Designing a nanobody against a bacterial DUF86 domain-containing protein

The site on this bacterial DUF86 domain-containing protein poses a mixed chemical problem. Helices and a neighbouring loop present alanine, leucine and proline side chains alongside exposed backbone, serine and charged residues. A binder has to cover the nonpolar surface while giving partners to any polar groups it cuts off from water. All structures and binding effects described here are inferred by computation, not observed in experiments.

The target sequence is: MIAATPIRERLLEIEANARLLAELRATPVEAFVREPKVYKLAERCFQVAIECMIDVADHLIAERGWPRPESGHEALRTLGAQGVLPLSFAERIAPMAGLRNLLVHGYMAIDRRKLHSHLSRVEDFREFIRHVEAYLAASP

The starting nanobody (VHH) is: QVQLVESGGGLVQVGGSLRLSCVVSGSIDRLDTMGWYRQAPGKRREMVADIDRDGTTGYAGSVKGRFTISRDNAKKTSYLQMNNVKPEDTGVYYCRLWGLRLYWGQGTQVTVSS

The two are predicted to dock like this:
């Protein structure tokens, strides 16, 4: 039996940040790279959404007694290995842990054009939410 | 009502080949990622392979290079081609469908004999 309420709270936070990122995706790249209010918001939304995804993974791993991961990358891949996510999808999103690490620990300039290109990945956050919700519904 | 029906299981000699099929029946709005899992006696069910709508595949390390997953969206079917089978491939193979809900098939037995 999984205590689902903490997980669902994290999923709502992912959705809220994904919605903001979807709005920012309409910004042309040249405007995006020049406007701190835009690219800093995108940075924060990515950081929070990715952190919440990793938190959800860690919570499920702990509740199910699966082997404790050494990293956020491994945590997301574990969800694939254990069938919460398709493995193909888990492998696609696991590198987001690297982006989160850059956003948290990098005080060097982040490549804003590359950050803008990541806005195309908003659907990955929504797909993550959908898979976890389906998993929880199957595991009352 | 969505149902997943596996077929193609049976006895196969070490080094041989076998092809599993899984047909999805019923009303489903979205045919998303399809996959295969297996369970040997006394072990946890483990991922084998999956394939998304775009054809992107994932394979467990133990089967990579030997097994191939494919899909036919018009027939709502996934296939698992098992080549160069080994004794450790023995188990019940389950079809899985990701969608708004998680669906499992009933399973089909694969037994690899020496």
């Amino acid at each position: 039996m999984i205590a689902a309420t903490p997980i669902r709270e994290r999923l709502l936070e992912i959705e809220a940040n994904a919605r903001l990122l979807a709005e920012l995706r309409a910004t042309p790249v040249e405007a995006f790279v020049r406007e701190p209010k835009v690219y800093k918001l995108a940075e924060r939304c990515f950081q929070v959404a990715i952190e919440c995804m990793i938190d959800v993974a860690d919570h499920l791993i702990a509740e199910r007694g699966w082997p404790r991961p050494e990293s956020g990358h491994e945590a997301l891949r574990t969800l694939g290995a254990q069938g919460v996510l398709p493995l193909s999808f888990a492998e696609r999103i696991a590198p987001m842990a690297g982006l989160r690490n850059l956003l948290v620990h990098g005080y060097m300039a982040i490549d804003r054009r590359k950050l803008h290109s990541h806005l195309s990945r908003v659907e990955d956050f929504r797909e993550f939410i959908r898979h976890v919700e389906a998993y929880l519904a199957a595991s009352p | 009502q969505v149902q997943l029906v596996e077929s193609g299981g049976g006895l196969v000699q070490v080094g041989g080949s076998l092809r599993l099929s899984c047909v999805v029946s019923g009303s489903i709005d979205r045919l998303d990622t399809m996959g295969w899992y297996r369970q040997a006696p006394g072990k946890r069910r483990e991922m084998v392979a999956d394939i998304d709508r775009d054809g992107t595949t994932g394979y467990a390390g133990s089967v990579k290079g030997r097994f191939t997953i494919s899909r036919d969206n018009a027939k709502k079917t996934s296939y698992l081609q098992m080549n160069n089978v080994k004794p450790e491939d023995t188990g019940v193979y389950y079809c899985r469908l990701w969608g708004l809900r998680l669906y499992w098939g009933q399973g089909t037995q694969v037994t690899v004999s020496s």

Residues are numbered sequentially along each chain, with no antibody numbering scheme. In the starting model, the nanobody's T33, Y37, M47, D50, R96 and W98 gather around the target stretch from G83 to S88. Its R30 and D32 lie near target R130, its D52 pairs with target R92, and its L102 rests against target A134. Every replacement is in the nanobody, and each mutant is built on, and compared with, the best design so far.

Mutant 1. D50R comes out far behind in the prediction. The original aspartate, in CDR2, sits against target P86 and L87 and hydrogen-bonds to the backbone of L87 and S88 and to the serine side chain. With arginine, the model cannot place the nanobody reliably. A short carboxylate is well suited to accepting hydrogen bonds from backbone amides and a hydroxyl, and a long, positive donor probably cannot take over that job. The starting design stays.

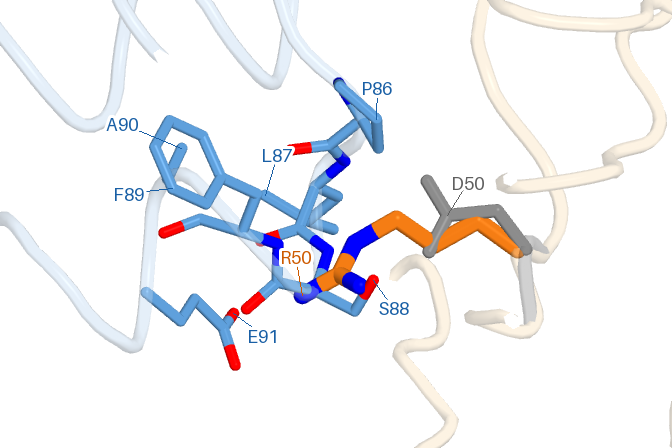
D50R laid onto the earlier design's pose near target P86, L87 and S88, with the old side chain gray, the new one orange and target residues blue. Dashes in these pictures mark polar contacts in a single prediction; the text counts only contacts that most of the models share.

Mutant 2. G99Q/L100E/L102F is expected to hurt badly. All three positions are in CDR3, where G99 and L100 only graze target R130 and L102 lies against target A134. Glutamate might seem a natural partner for that arginine, but no dependable complex emerges. Losing a flexible glycine could strain the loop, or phenylalanine could crowd the helix; the blame cannot be divided, and the set is dropped.

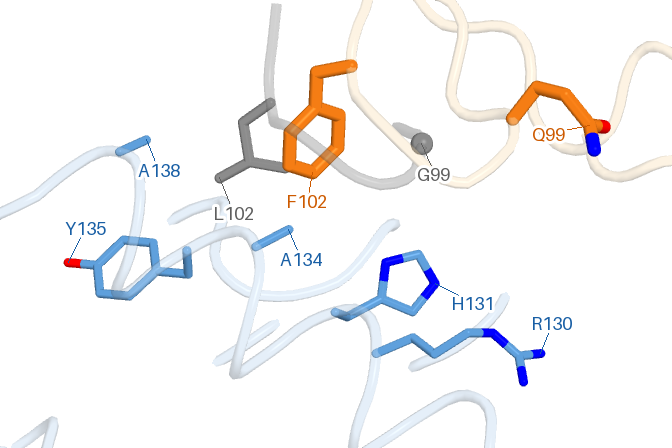
L102F and G99Q beside target R130, H131, A134, Y135 and A138.

Mutant 3. With D50H, the design falls far behind in the prediction. The aspartate's hydrogen bonds to target L87 and S88 give way to an uncertain pose. Histidine is shorter than arginine and can accept a hydrogen bond, but its ring is bulky and carries no negative charge. Polarity alone seems insufficient here, so D50 stays.

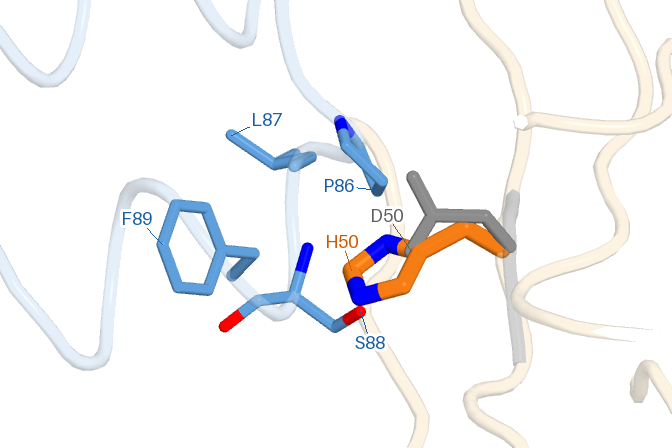
D50H laid onto the earlier design's pose, with target P86, L87, S88 and F89.

Mutant 4. D50Y/D52T/Y59V is expected to hurt a great deal. These CDR2 replacements remove the hydrogen-bonding carboxylate at 50, the salt bridge from D52 to target R92, and a tyrosine that brushes target L87. The model settles on no clear arrangement. Given the earlier results, losing D50 could be explanation enough, which leaves the other two replacements unjudged. None is kept.

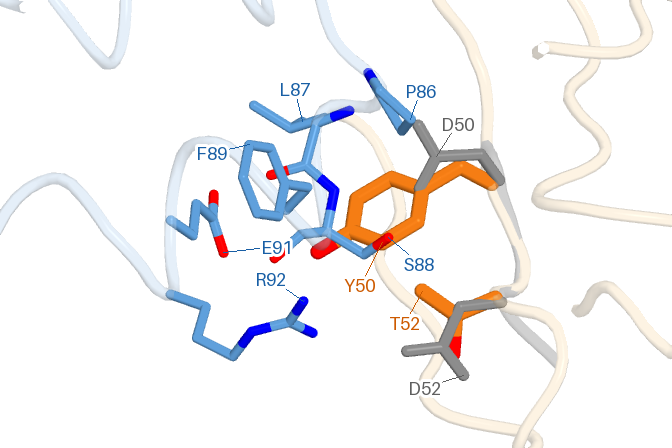
D50Y and D52T laid onto the earlier design's pose, with target residues including P86, L87, S88 and R92.

Mutant 5. R30S comes out behind in the prediction. In CDR1, R30 sits close to target R130, so removing one of the positive charges looks sensible on paper. Yet the serine version has no trustworthy pose, and the starting contacts do not explain why. Nearby like charges are evidently not always a defect that a smaller side chain will fix. R30 is retained.

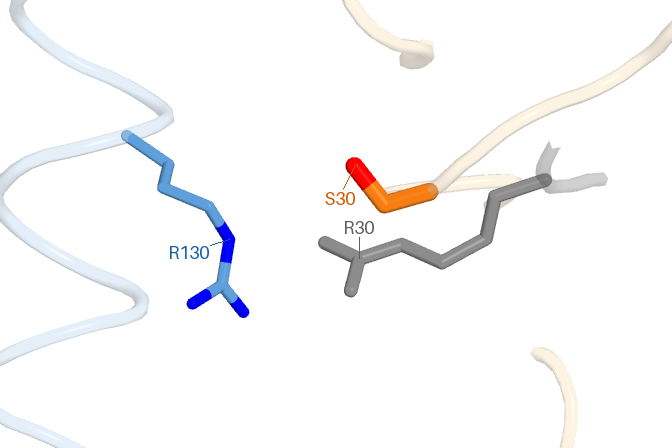
R30S next to target R130.

Mutant 6. R101N is expected to hurt. This CDR3 arginine has no lasting contact with the target, but with asparagine in its place the nanobody's position becomes uncertain. No lost contact accounts for that, although an effect on loop shape or overall charge is possible. The starting design remains the best design so far.

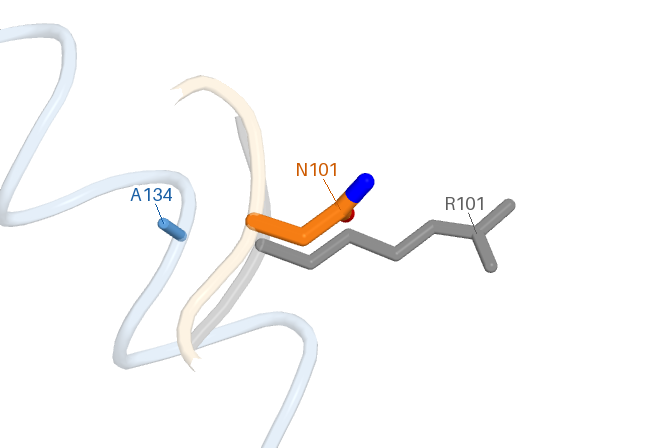
R101N laid onto the earlier design's pose, near target A134.

Mutant 7. The prediction puts R30E/D50T/G99Q far behind. Glutamate at 30 would offer target R130 an opposite charge, and glutamine adds a side chain where G99 skims the same residue. Threonine at 50, however, gives up the carboxylate that engages target L87 and S88. No reliable pose results, and any benefit from the charge reversal could be hidden by that loss. All three are discarded.

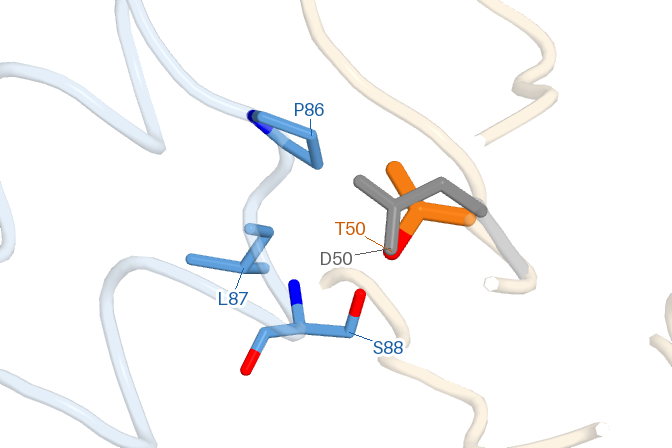
D50T laid onto the earlier design's pose, with target P86, L87 and S88.

Mutant 8. L102V comes out ahead in the prediction. Leucine at this CDR3 position lies against target A134, whereas valine meets A138, one helical turn along. Alanines give a helix a low, nonpolar face, and a shorter branched side chain may let the loop settle against it more comfortably. That would also fit the result with the larger phenylalanine, though it was never tried alone. V102 is carried forward.

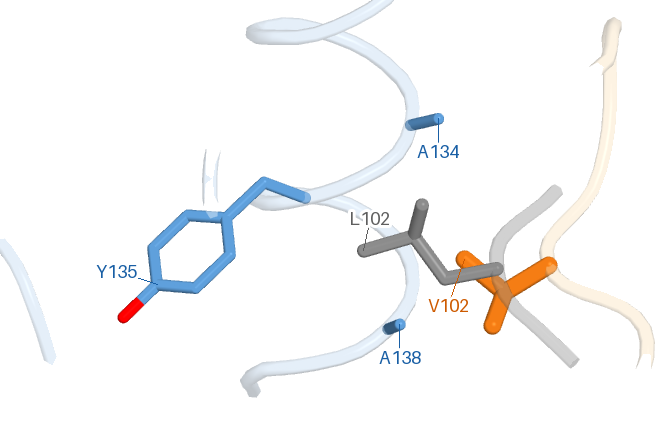
L102V beside target A134, Y135 and A138.

Mutant 9. W98F is expected to help greatly. In the V102 design, this CDR3 tryptophan lies across target G83, V84, L85 and P86. Phenylalanine keeps L85 and P86 but exchanges the other contacts for target H131, which tryptophan also reached in the starting model. The smaller ring, still flat and hydrophobic, probably fits better between the target's loop and helix. The best design so far now carries F98 and V102.

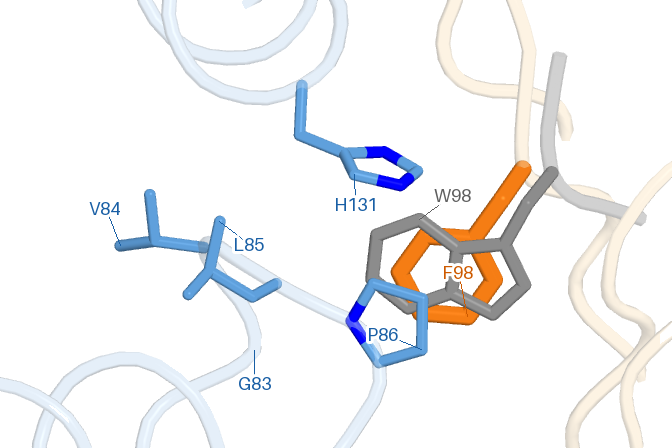
W98F with target G83, V84, L85, P86 and H131.

Mutant 10. G58L/Y59W/F98L lands far behind in the prediction. In CDR2, G58 passes lightly by target L87, S88 and E91, and Y59 by L87; both become larger. Meanwhile, position 98 loses the ring that meets target L85, P86 and H131. The complex is no longer well defined. Crowding in CDR2 and the lost aromatic surface are both plausible causes, and the mutant is set aside.

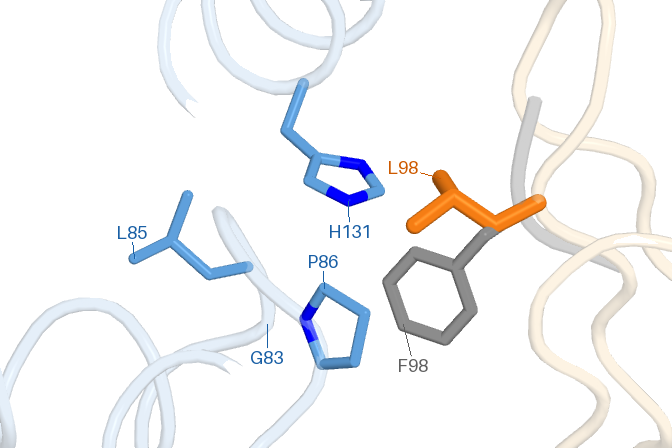
F98L laid onto the earlier design's pose, with target G83, L85, P86 and H131.

Mutant 11. T33S/D50N/D52S is expected to hurt severely. It trims the CDR1 threonine that touches target P86, removes the salt bridge to target R92 and turns D50 into an amide, leaving no convincing pose. Asparagine has nearly the shape of aspartate, but swaps an accepting oxygen for a donor and loses the charge. This fits a need for the carboxylate at 50, although the accompanying replacements prevent a firm conclusion. Nothing is carried forward.

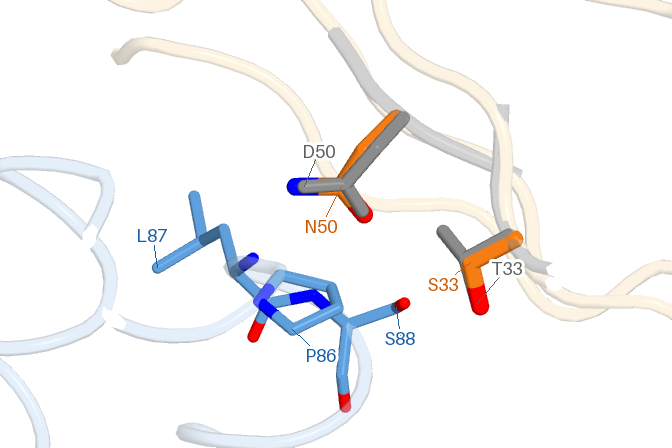
D50N and T33S laid onto the earlier design's pose, with target P86, L87 and S88.

Mutant 12. R53S comes out far behind in the prediction. Neither arginine nor serine at this CDR2 position holds a consistent contact with the target, yet the nanobody shifts its pose. Direct contacts therefore offer no explanation. The arginine may support the conformation of the binding loops, and it stays.

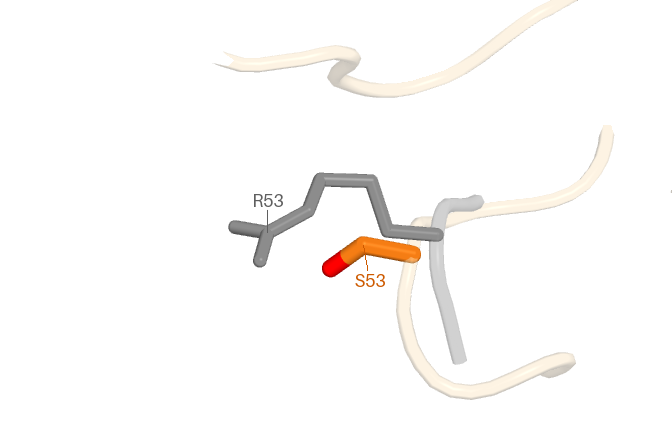
R53S, with no target residue close enough to be drawn.

Mutant 13. On its own, G58L is expected to hurt substantially. Glycine only skirts target L87, S88 and E91, and with leucine the model finds no secure placement. There may be no room for a side chain, or the backbone may need glycine's flexibility. This replacement alone could account for mutant 10, so that result says little about leucine at 98. G58 is kept.

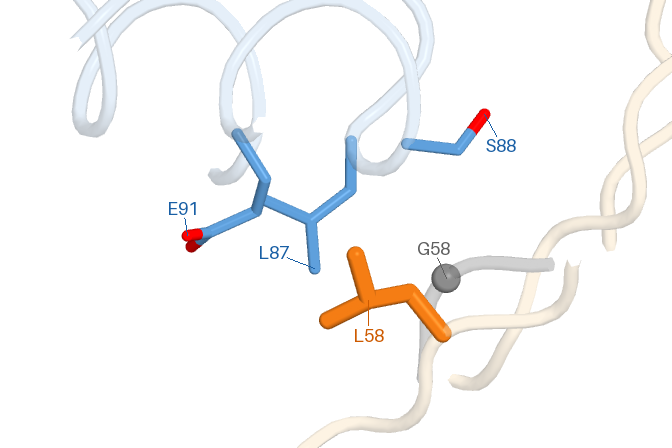
G58L beside target L87, S88 and E91.

Mutant 14. T33A/D52A/R101K comes out ahead in the prediction. Alanine at 33 preserves the contact with target P86. Alanine at 52 gives up the salt bridge to target R92 and just reaches target S88, while lysine at 101 keeps the positive charge and the faint touch on target A134 that arginine has by this stage. Smaller side chains may ease the approach to the target, but no single replacement can take the credit. The R92 salt bridge is dispensable in this combination, and all three are carried forward.

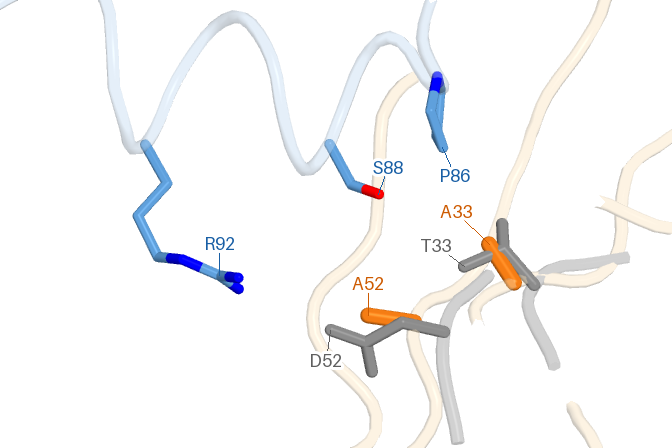
T33A and D52A with target P86, S88 and R92.

Mutant 15. R53S/D54R/K101R is expected to hurt by a wide margin. Neither R53 nor D54 in CDR2 makes persistent target contacts, and K101 only brushes target A134, yet the pose becomes unreliable. Since R53S was already costly alone and earlier designs accommodated R101, the loss of R53 is the leading suspect. The charge reversal at 54 cannot be judged separately, and the set is not kept.

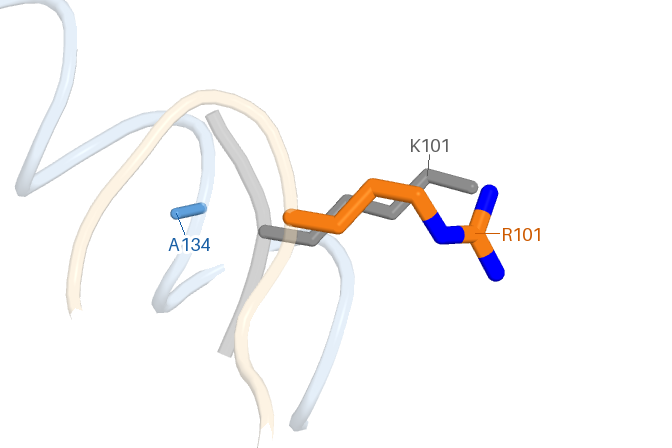
K101R laid onto the earlier design's pose, near target A134.

The best design overall is mutant 14, which carries T33A/D52A/W98F/R101K/L102V. It comes out far ahead of the start in the prediction, with a confidently modelled interface.

Its sequence is: QVQLVESGGGLVQVGGSLRLSCVVSGSIDRLDAMGWYRQAPGKRREMVADIARDGTTGYAGSVKGRFTISRDNAKKTSYLQMNNVKPEDTGVYYCRLFGLKVYWGQGTQVTVSS

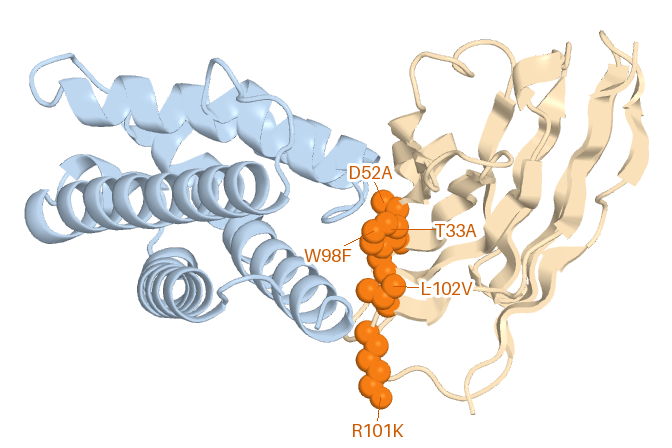
The whole final complex, with the target pale blue, the nanobody pale orange and the side chains that differ from the start as orange spheres.

For this target, the predictions favor a binder that combines precise hydrogen bonding with compact nonpolar side chains. Aspartate at 50 engages the backbone of target L87 and S88 and the serine hydroxyl, while binder R96 hydrogen-bonds to the backbone of target G83. Around them, binder A33, Y37 and M47 cover target P86, G83 and L87, respectively. Phenylalanine is preferred to tryptophan at 98, against target L85, P86 and H131, and valine to leucine at 102, against target A134 and A138 in the final model. Target R130 forms a salt bridge with binder D32 and is flanked by binder L100 and R30; that last contact may help explain why R30 is worth keeping despite its charge.

The predictions argue against replacing D50, since every mutant that does so falls far behind, and against putting leucine's bulk at G58. They also favor keeping R30, R53 and a positive residue at 101, even where contacts give little reason to. The salt bridge to target R92 need not be preserved, at least when alanine at 52 comes with A33 and K101.